Biochemist: A phenylalanine on a loop stands out at this site, among helices bearing leucines, methionines and basic side chains. The target is LiuR, a putative MerR-family regulator of leucine degradation from Halomonas, and the binder is a 74-residue minibinder.

Target: MSRPSSQAQEANPDALPKQHRTYSIGELARMFEVTPRTIRFYEQEGLLAPTRQGQKRIYREKDRVRLKLTLRGKRLGFSLAEIREVVEMYDAMPDGNARQLKRLLEILADKRANLERQLEDIRLMKLEIDDVDQRAREVLRQLGDDA

Starting binder: MSKEELKEMLRELLDVVARTDKFPDDKELIERFRSKVENTDNIYTLAALLVAIIWYFGEDNEELYEVVRRYARR

In silico complex, binder last:
């Protein structure tokens, strides 16, 4: 007795169910190049909400999206509280209101101002390095002229 | 910027996102964003969608920012 080869779902591991895709902690960790410890940390902070099947954590598509939003926020230097506001806004988007938008705009403006200050600090540091370089080159020229 | 101009911009941003190979796991999310753009009358929701799209898809995506700049010049 042979298996019918026309059962593509059983014979095609690439044919994953849409909309109900779930992920293990290992799959998420590999997908975003983070450790499982990092994913558990964000769960503890309320940013991810896996369900349980025994001792196994089952992450849904919603958790995958939240993790990406979270990691982008961390790279941009936002606090976890600020990241939570963005994630919650994403979850509530069909029902947006002026209060939510104003709060988000305040968070973005504060971060933009902080980034602008960091850029100015870097610019000033570069100018200081240039000045040191010029003075060191002058010393080298004077040492070469000792003869 | 009018609500209709914001919808036009959002549609272009999502078209850019959908064309690239950078988001193979996000096809359903992209379509959810498209549906939200077409089905809302709330300009604050549209502005929040703009922020969300840039936040989620904007890292190292120069073509996306080219769309934003084009609408900023209008």
């Amino acid at each position: 007795m042979s298996r019918p080869s026309s059962q593509a779902q059983e014979a095609n591991p690439d044919a994953l169910p849409k909309q109900h895709r779930t992920y293990s902690i290992g799959e998420l960790a590999r997908m975003f190049e983070v450790t499982p410890r990092t994913i558990r940390f964000y769960e503890q902070e309320g940013l991810l909400a896996p369900t349980r099947q025994g001792q196994k954590r089952i992450y849904r598509e919603k958790d995958r999206v939240r993790l990406k939003l979270t990691l982008r926020g961390k790279r941009l230097g936002f606090s976890l509280a600020e990241i939570r506001e963005v994630v919650e806004m994403y979850d509530a988007m069909p029902d947006g209101n002026a209060r939510q938008l104003k709060r988000l705009l305040e968070i973005l403006a504060d971060k933009r101002a902080n980034l602008e200050r960091q850029l100015e600090d870097i610019r000033l540091m570069k100018l200081e390095i240039d000045d040191v370089d010029q003075r060191a080159r002058e010393v080298l020229r004077q040492l070469g002229d000792d003869a | 910027m009018s609500k209709e101009e914001l919808k036009e911009m959002l549609r272009e941003l999502l078209d850019v996102v959908a064309r690239t190979d950078k988001f193979p796991d996000d096809k359903e999310l992209i379509e959810r964003f498209r549906s939200k753009v077409e089905n809302t009358d709330n300009i604050y929701t549209l502005a929040a969608l703009l922020v969300a799209i840039i936040w989620y898809f904007g890292e190292d995506n120069e073509e996306l920012y080219e769309v934003v700049r084009r609408y900023a010049r209008r």

Structural biologist: All the structures and binding outcomes here are computed, not measured. Each mutant carries edits to the binder and is compared with the reference, the best design so far.

Biochemist: What does D25L do, in the binder's second helix?

Structural biologist: The starting design has no reliable pose, so the aspartate's partners are unknown. Predicted affinity decreases. The mutant's placement is uncertain too, leaving the cause open.

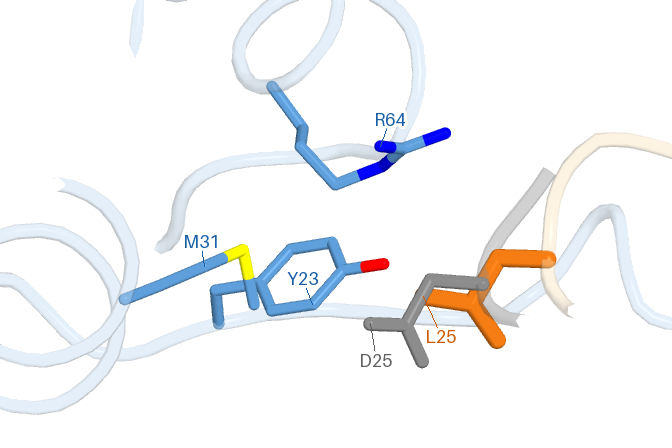
D25L near target Y23, M31 and R64, with the old side chain gray, the new one orange and target residues blue. These views use one predicted model apiece and draw its polar contacts as dashes; the text goes by what most predictions agree on, which may be fewer bonds.

Biochemist: And E28D/V51A, shortening side chains in the second and third helices?

Structural biologist: Neither original residue has known contacts. The pair decreases predicted affinity, and without a dependable pose I can't single out either edit.

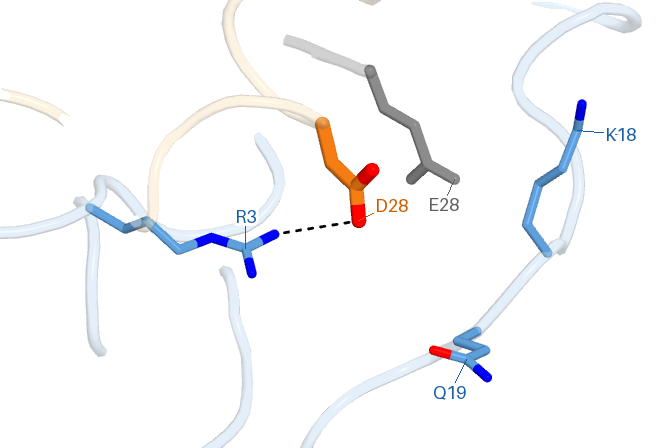
E28D with target R3, K18 and Q19.

Biochemist: Suppose D25L is combined with W55F, in the third helix?

Structural biologist: The tryptophan's partners are equally uncertain. Predicted affinity decreases here too. D25L is unfavorable alone, so this says little about the smaller ring.

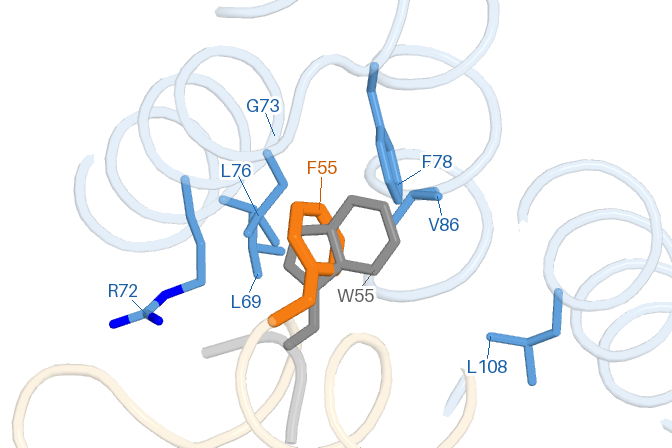
W55F with target L69, R72, F78 and V86.

Biochemist: What about D26A?

Structural biologist: This second-helix aspartate has no assignable partner. Removing its carboxylate decreases predicted affinity, for no reason the uncertain structure can show.

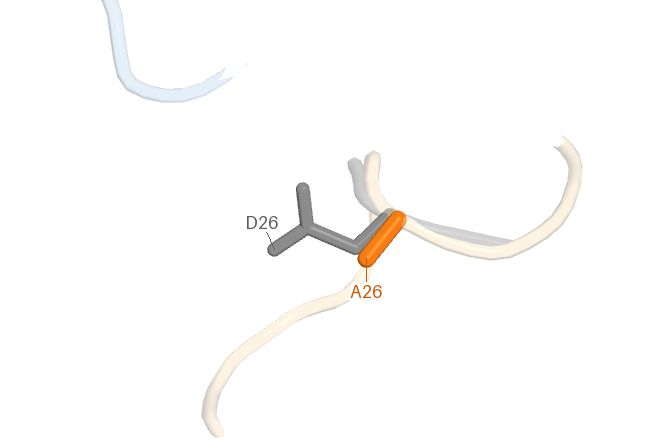
D26A, with the old binder overlaid on the new pose and no target residue close enough to draw.

Biochemist: Does W55V matter?

Structural biologist: It swaps a large ring, still unplaced, for a small branched group. There is a decrease in predicted affinity. Lost nonpolar surface could be responsible, but no trustworthy pose confirms that.

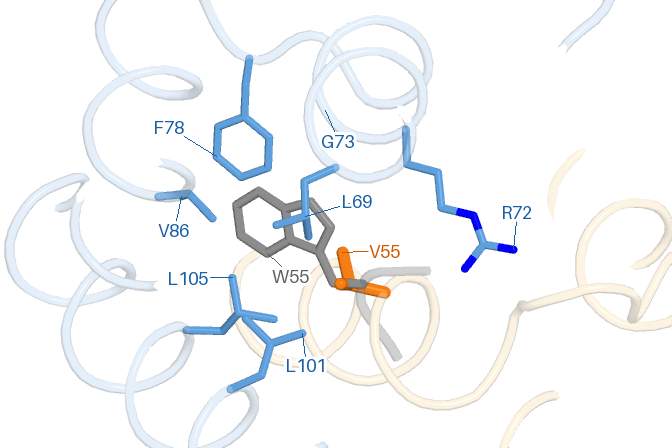
W55V with target L69, R72, F78 and V86.

Biochemist: How does D26P/E28Q fare?

Structural biologist: Two acids with unknown partners go, and predicted affinity decreases. Lost charge or a proline in the helix might matter, but the pose remains unresolved.

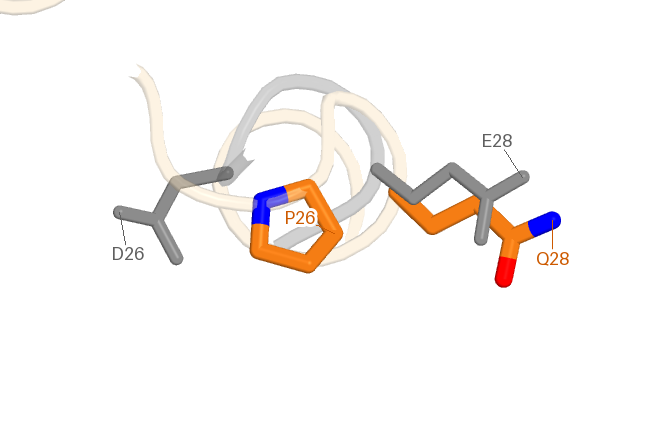
D26P/E28Q, with the old binder overlaid on the new pose and no target residue close enough to draw.

Biochemist: And F33M, further along that helix?

Structural biologist: I can't place the phenylalanine against the target. With methionine, predicted affinity increases, and this mutant becomes the reference. A credible pose emerges, with M33 just grazing target Y90. So faint a contact hardly explains the gain; perhaps the flexible chain helps the binder's helices settle.

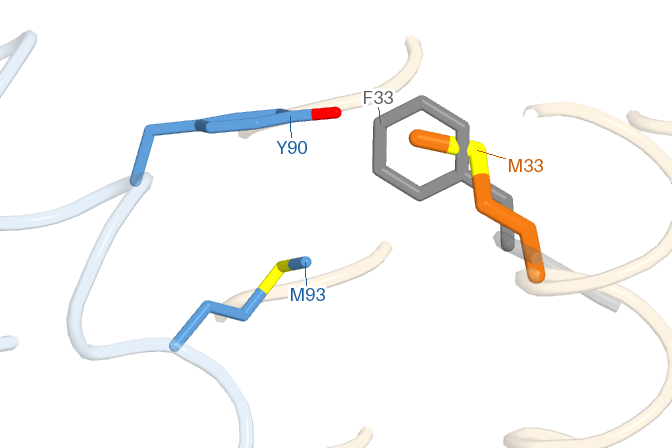
F33M with target Y90 and M93.

Biochemist: What happens with R32H/N42L?

Structural biologist: Binder R32 forms a salt bridge with target E61, while N42, in a loop, brushes target G96. Predicted affinity decreases sharply, and the pose becomes unreliable. Either edit could be responsible.

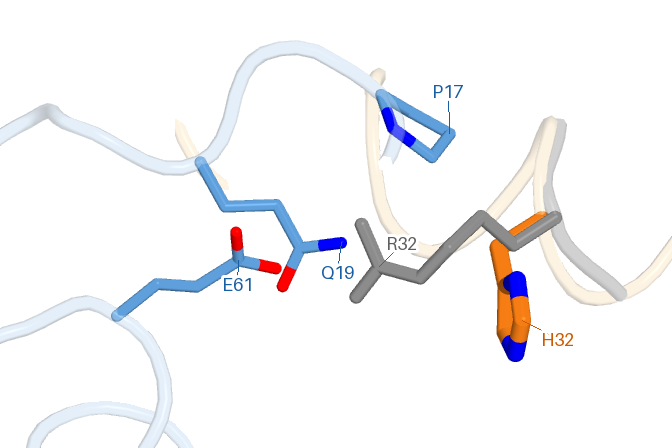
R32H overlaid on the earlier pose, with target P17, Q19 and E61.

Biochemist: What does D25L do in this background?

Structural biologist: Here D25 makes a salt bridge with target R21, packs against target Y23 and R64, and hydrogen-bonds to both, to R64 through backbone. The decrease in predicted affinity is large, and no convincing pose survives. Leucine offers neither charge nor side-chain hydrogen bonds, which this polar patch probably needs.

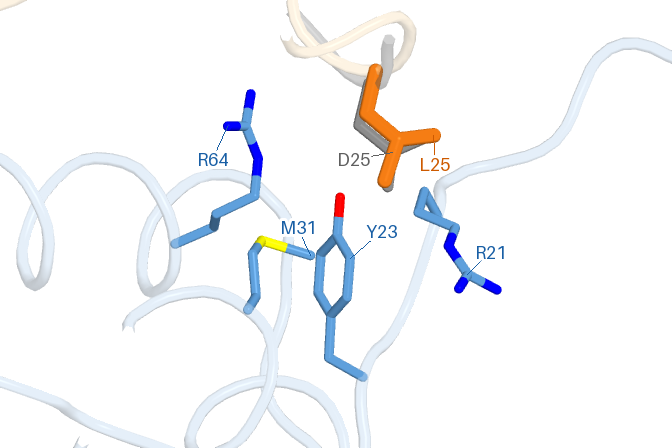
D25L with target R21, Y23, M31 and R64.

Biochemist: And reversing a charge with R32E?

Structural biologist: That gives up the arginine's bridge to target E61. Predicted affinity increases, so the edit joins F33M in the reference. E32 has no lasting target contact, so contacts don't explain it. Extra negative charge may suit a generally basic site, and the bridge appears dispensable.

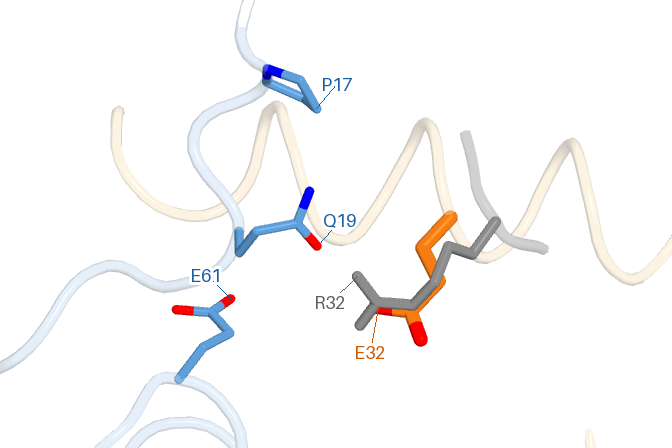
R32E with target P17, Q19 and E61.

Biochemist: What about K3I, in the first helix?

Structural biologist: The lysine makes no stable contact with the target. Predicted affinity is essentially unchanged, and the reference stays. Isoleucine finds no partner either, consistent with a position outside the interface, although binder F23 loses its packing against target K68.

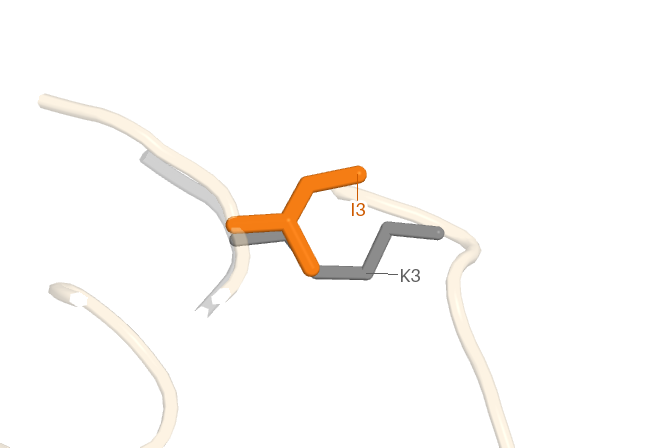
K3I, with no target residue close enough to draw.

Biochemist: How does Y56W go, in the third helix?

Structural biologist: Y56 hydrogen-bonds to target R64 and lies against target V65, K68 and L69. Tryptophan greatly decreases predicted affinity and leaves the pose uncertain. It is bulkier and lacks the hydroxyl, so it probably can't reproduce that fit.

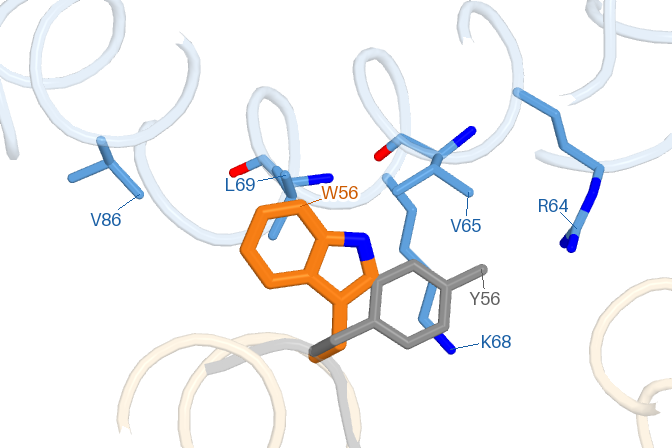
Y56W overlaid on the earlier pose, with target R64, V65, K68 and L69.

Biochemist: And D26Q/Y44T?

Structural biologist: D26 forms salt bridges with target R64 and K68, while Y44, in the third helix, covers target G96, N97 and A98. Together the edits bring a steep decrease in predicted affinity, with no secure pose. Losing the charge, the ring or both could account for it.

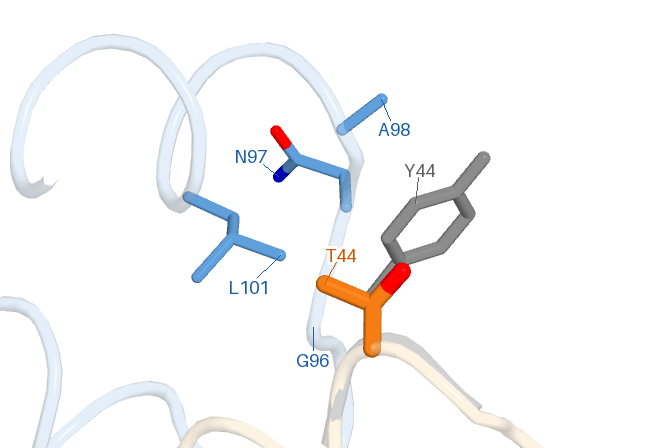
Y44T overlaid on the earlier pose, with target G96, N97, A98 and L101.

Biochemist: What does W55H do?

Structural biologist: In the reference, W55 nestles among target L69, R72, G73, F78 and V86. It hydrogen-bonds to the backbone of L69 and has a backbone hydrogen bond with R72. Predicted affinity decreases markedly, and the binder can't be reliably placed. Histidine keeps a ring NH but is probably too small and polar for this pocket.

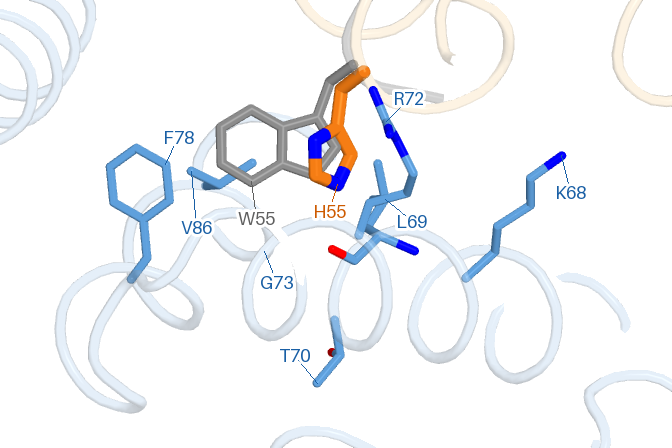
W55H overlaid on the earlier pose, with target L69, R72, G73, F78 and V86.

Biochemist: And V51A/W55M?

Structural biologist: V51 rests against target M89 and L104, one helical turn from the tryptophan in its pocket. This mutant shows a large decrease in predicted affinity and no dependable pose. Both edits remove nonpolar bulk, a plausible cause, but their shares can't be separated.

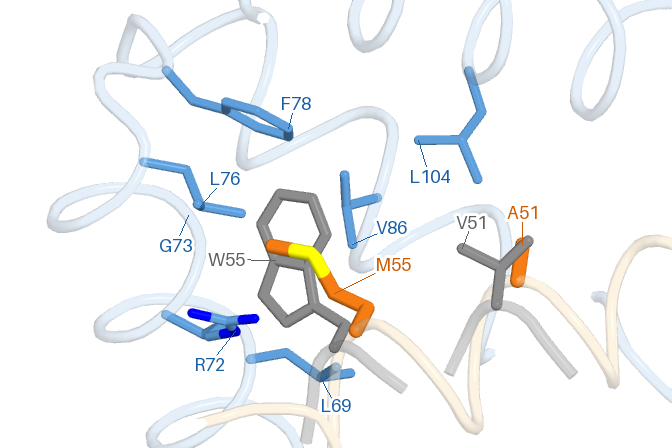
V51A/W55M with target L69, R72, F78, V86 and L104.

Biochemist: What comes of Y56E?

Structural biologist: It puts an acid where the tyrosine meets target R64, V65, K68 and L69. Predicted affinity decreases heavily, and the pose is again doubtful. Nearby positive charges apparently can't compensate for the ring. Taken with Y56W, this suggests that tyrosine's shape and hydroxyl matter.

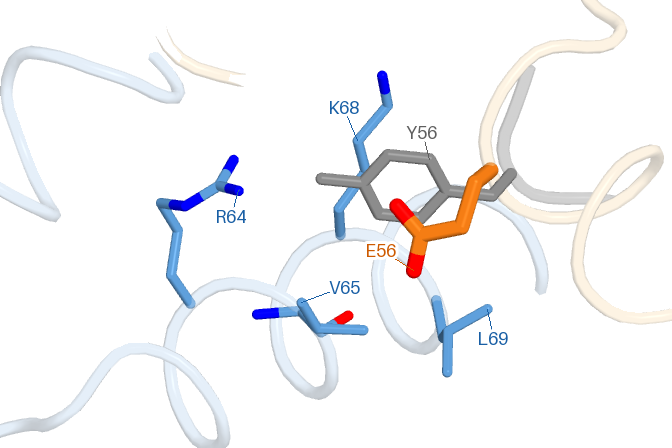
Y56E overlaid on the earlier pose, with target R64, V65, K68 and L69.

Biochemist: What about A48L, also in the third helix?

Structural biologist: The alanine touches only target M89. Leucine increases predicted affinity substantially and is carried into the reference. It reaches target M93, Q100, L101 and L104, probably filling a largely hydrophobic hollow that a methyl group leaves empty.

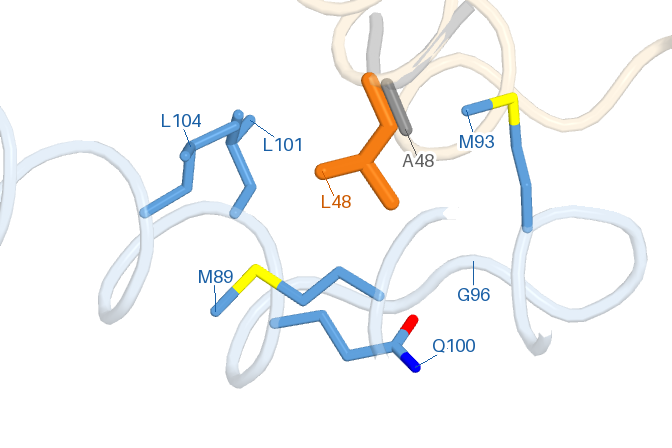
A48L with target M89, M93, Q100, L101 and L104.

Biochemist: And W55I on that reference?

Structural biologist: The tryptophan still spans the pocket from target L69 to F78 and V86. Predicted affinity decreases by a wide margin. Isoleucine touches target L69 and L76 and keeps the backbone bond with R72, but loses the other packing and the hydrogen bond to L69. Elsewhere, binder D21 loses its salt bridge to target K68, and binder F23 leaves target M31 and F32. Hydrophobicity alone seems insufficient without the indole's breadth and NH.

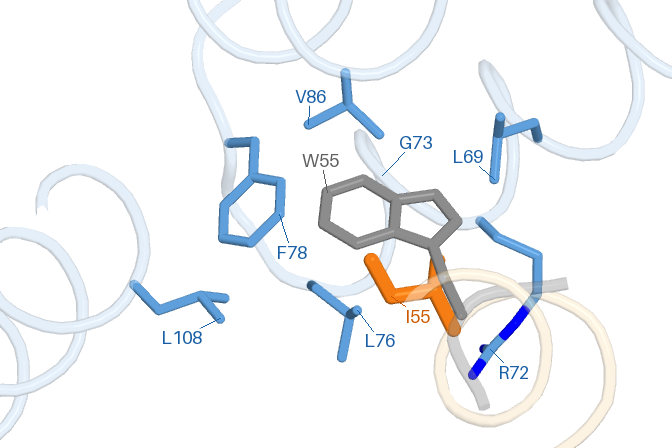
W55I with target L69, R72, L76, F78 and V86.

Biochemist: How does F23N/A52M turn out?

Structural biologist: Binder F23, in a loop, packs against target M31, F32 and K68, while A52, in the third helix, touches target Y90. Predicted affinity increases, and both edits are kept. N23 only skims target M31 and R64, whereas M52 reaches target V86, M89, Y90 and M93. Binder Y56 gains a backbone hydrogen bond with target K68, which loses its salt bridges to binder D21 and D26. Methionine's added packing may outweigh the losses, but neither edit is seen alone.

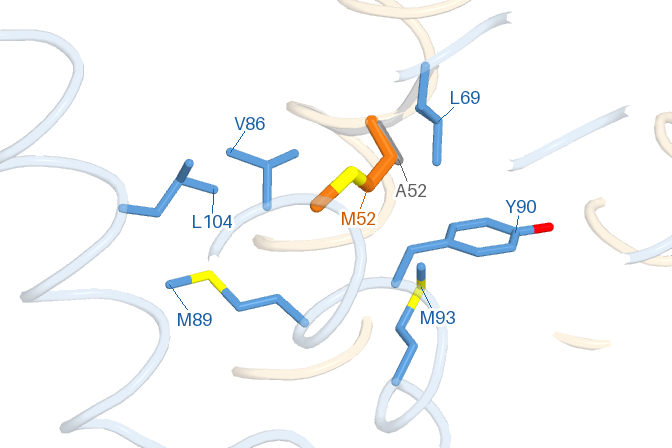
A52M with target V86, M89, Y90 and M93.

Biochemist: Which design is best overall?

Structural biologist: That last mutant, F23N/R32E/F33M/A48L/A52M relative to the start. Its predicted affinity is far higher, and its modelled interface is well defined.

Final binder: MSKEELKEMLRELLDVVARTDKNPDDKELIEEMRSKVENTDNIYTLALLLVMIIWYFGEDNEELYEVVRRYARR

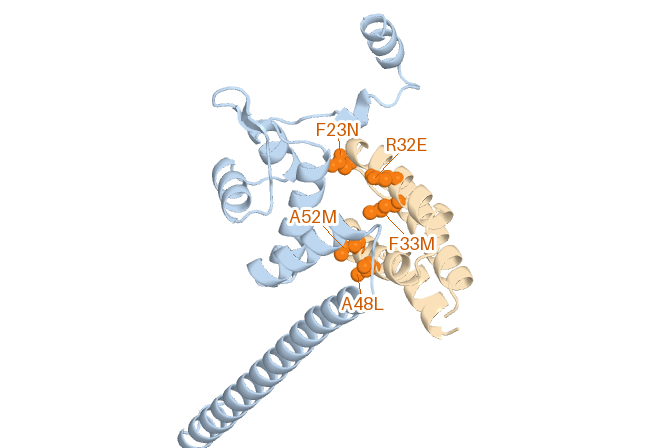
The final complex, with the target pale blue, the binder pale orange and side chains that differ from the start as orange spheres.

Biochemist: So what does this target want from a binder?

Structural biologist: The predictions favor a largely nonpolar third helix with an acidic patch alongside. Binder W55 fills the pocket by target L69 and F78, and Y56 lies along target R64 to L69. Leucine at binder position 48 suits the hollow by target L101 and L104. V51, M52 and Y44 extend the packing, though their individual worth is untested. Binder D25 and D26 meet the polar patch around target Y23 and R64, where aspartates are favored. Binder M33 and E32 are also preferred, for reasons their contacts don't reveal.

The predictions argue against shrinking W55, replacing Y56 with a larger ring or an acid, and removing the carboxylates at binder positions 25 and 26. Not every salt bridge needs preserving, as R32E shows.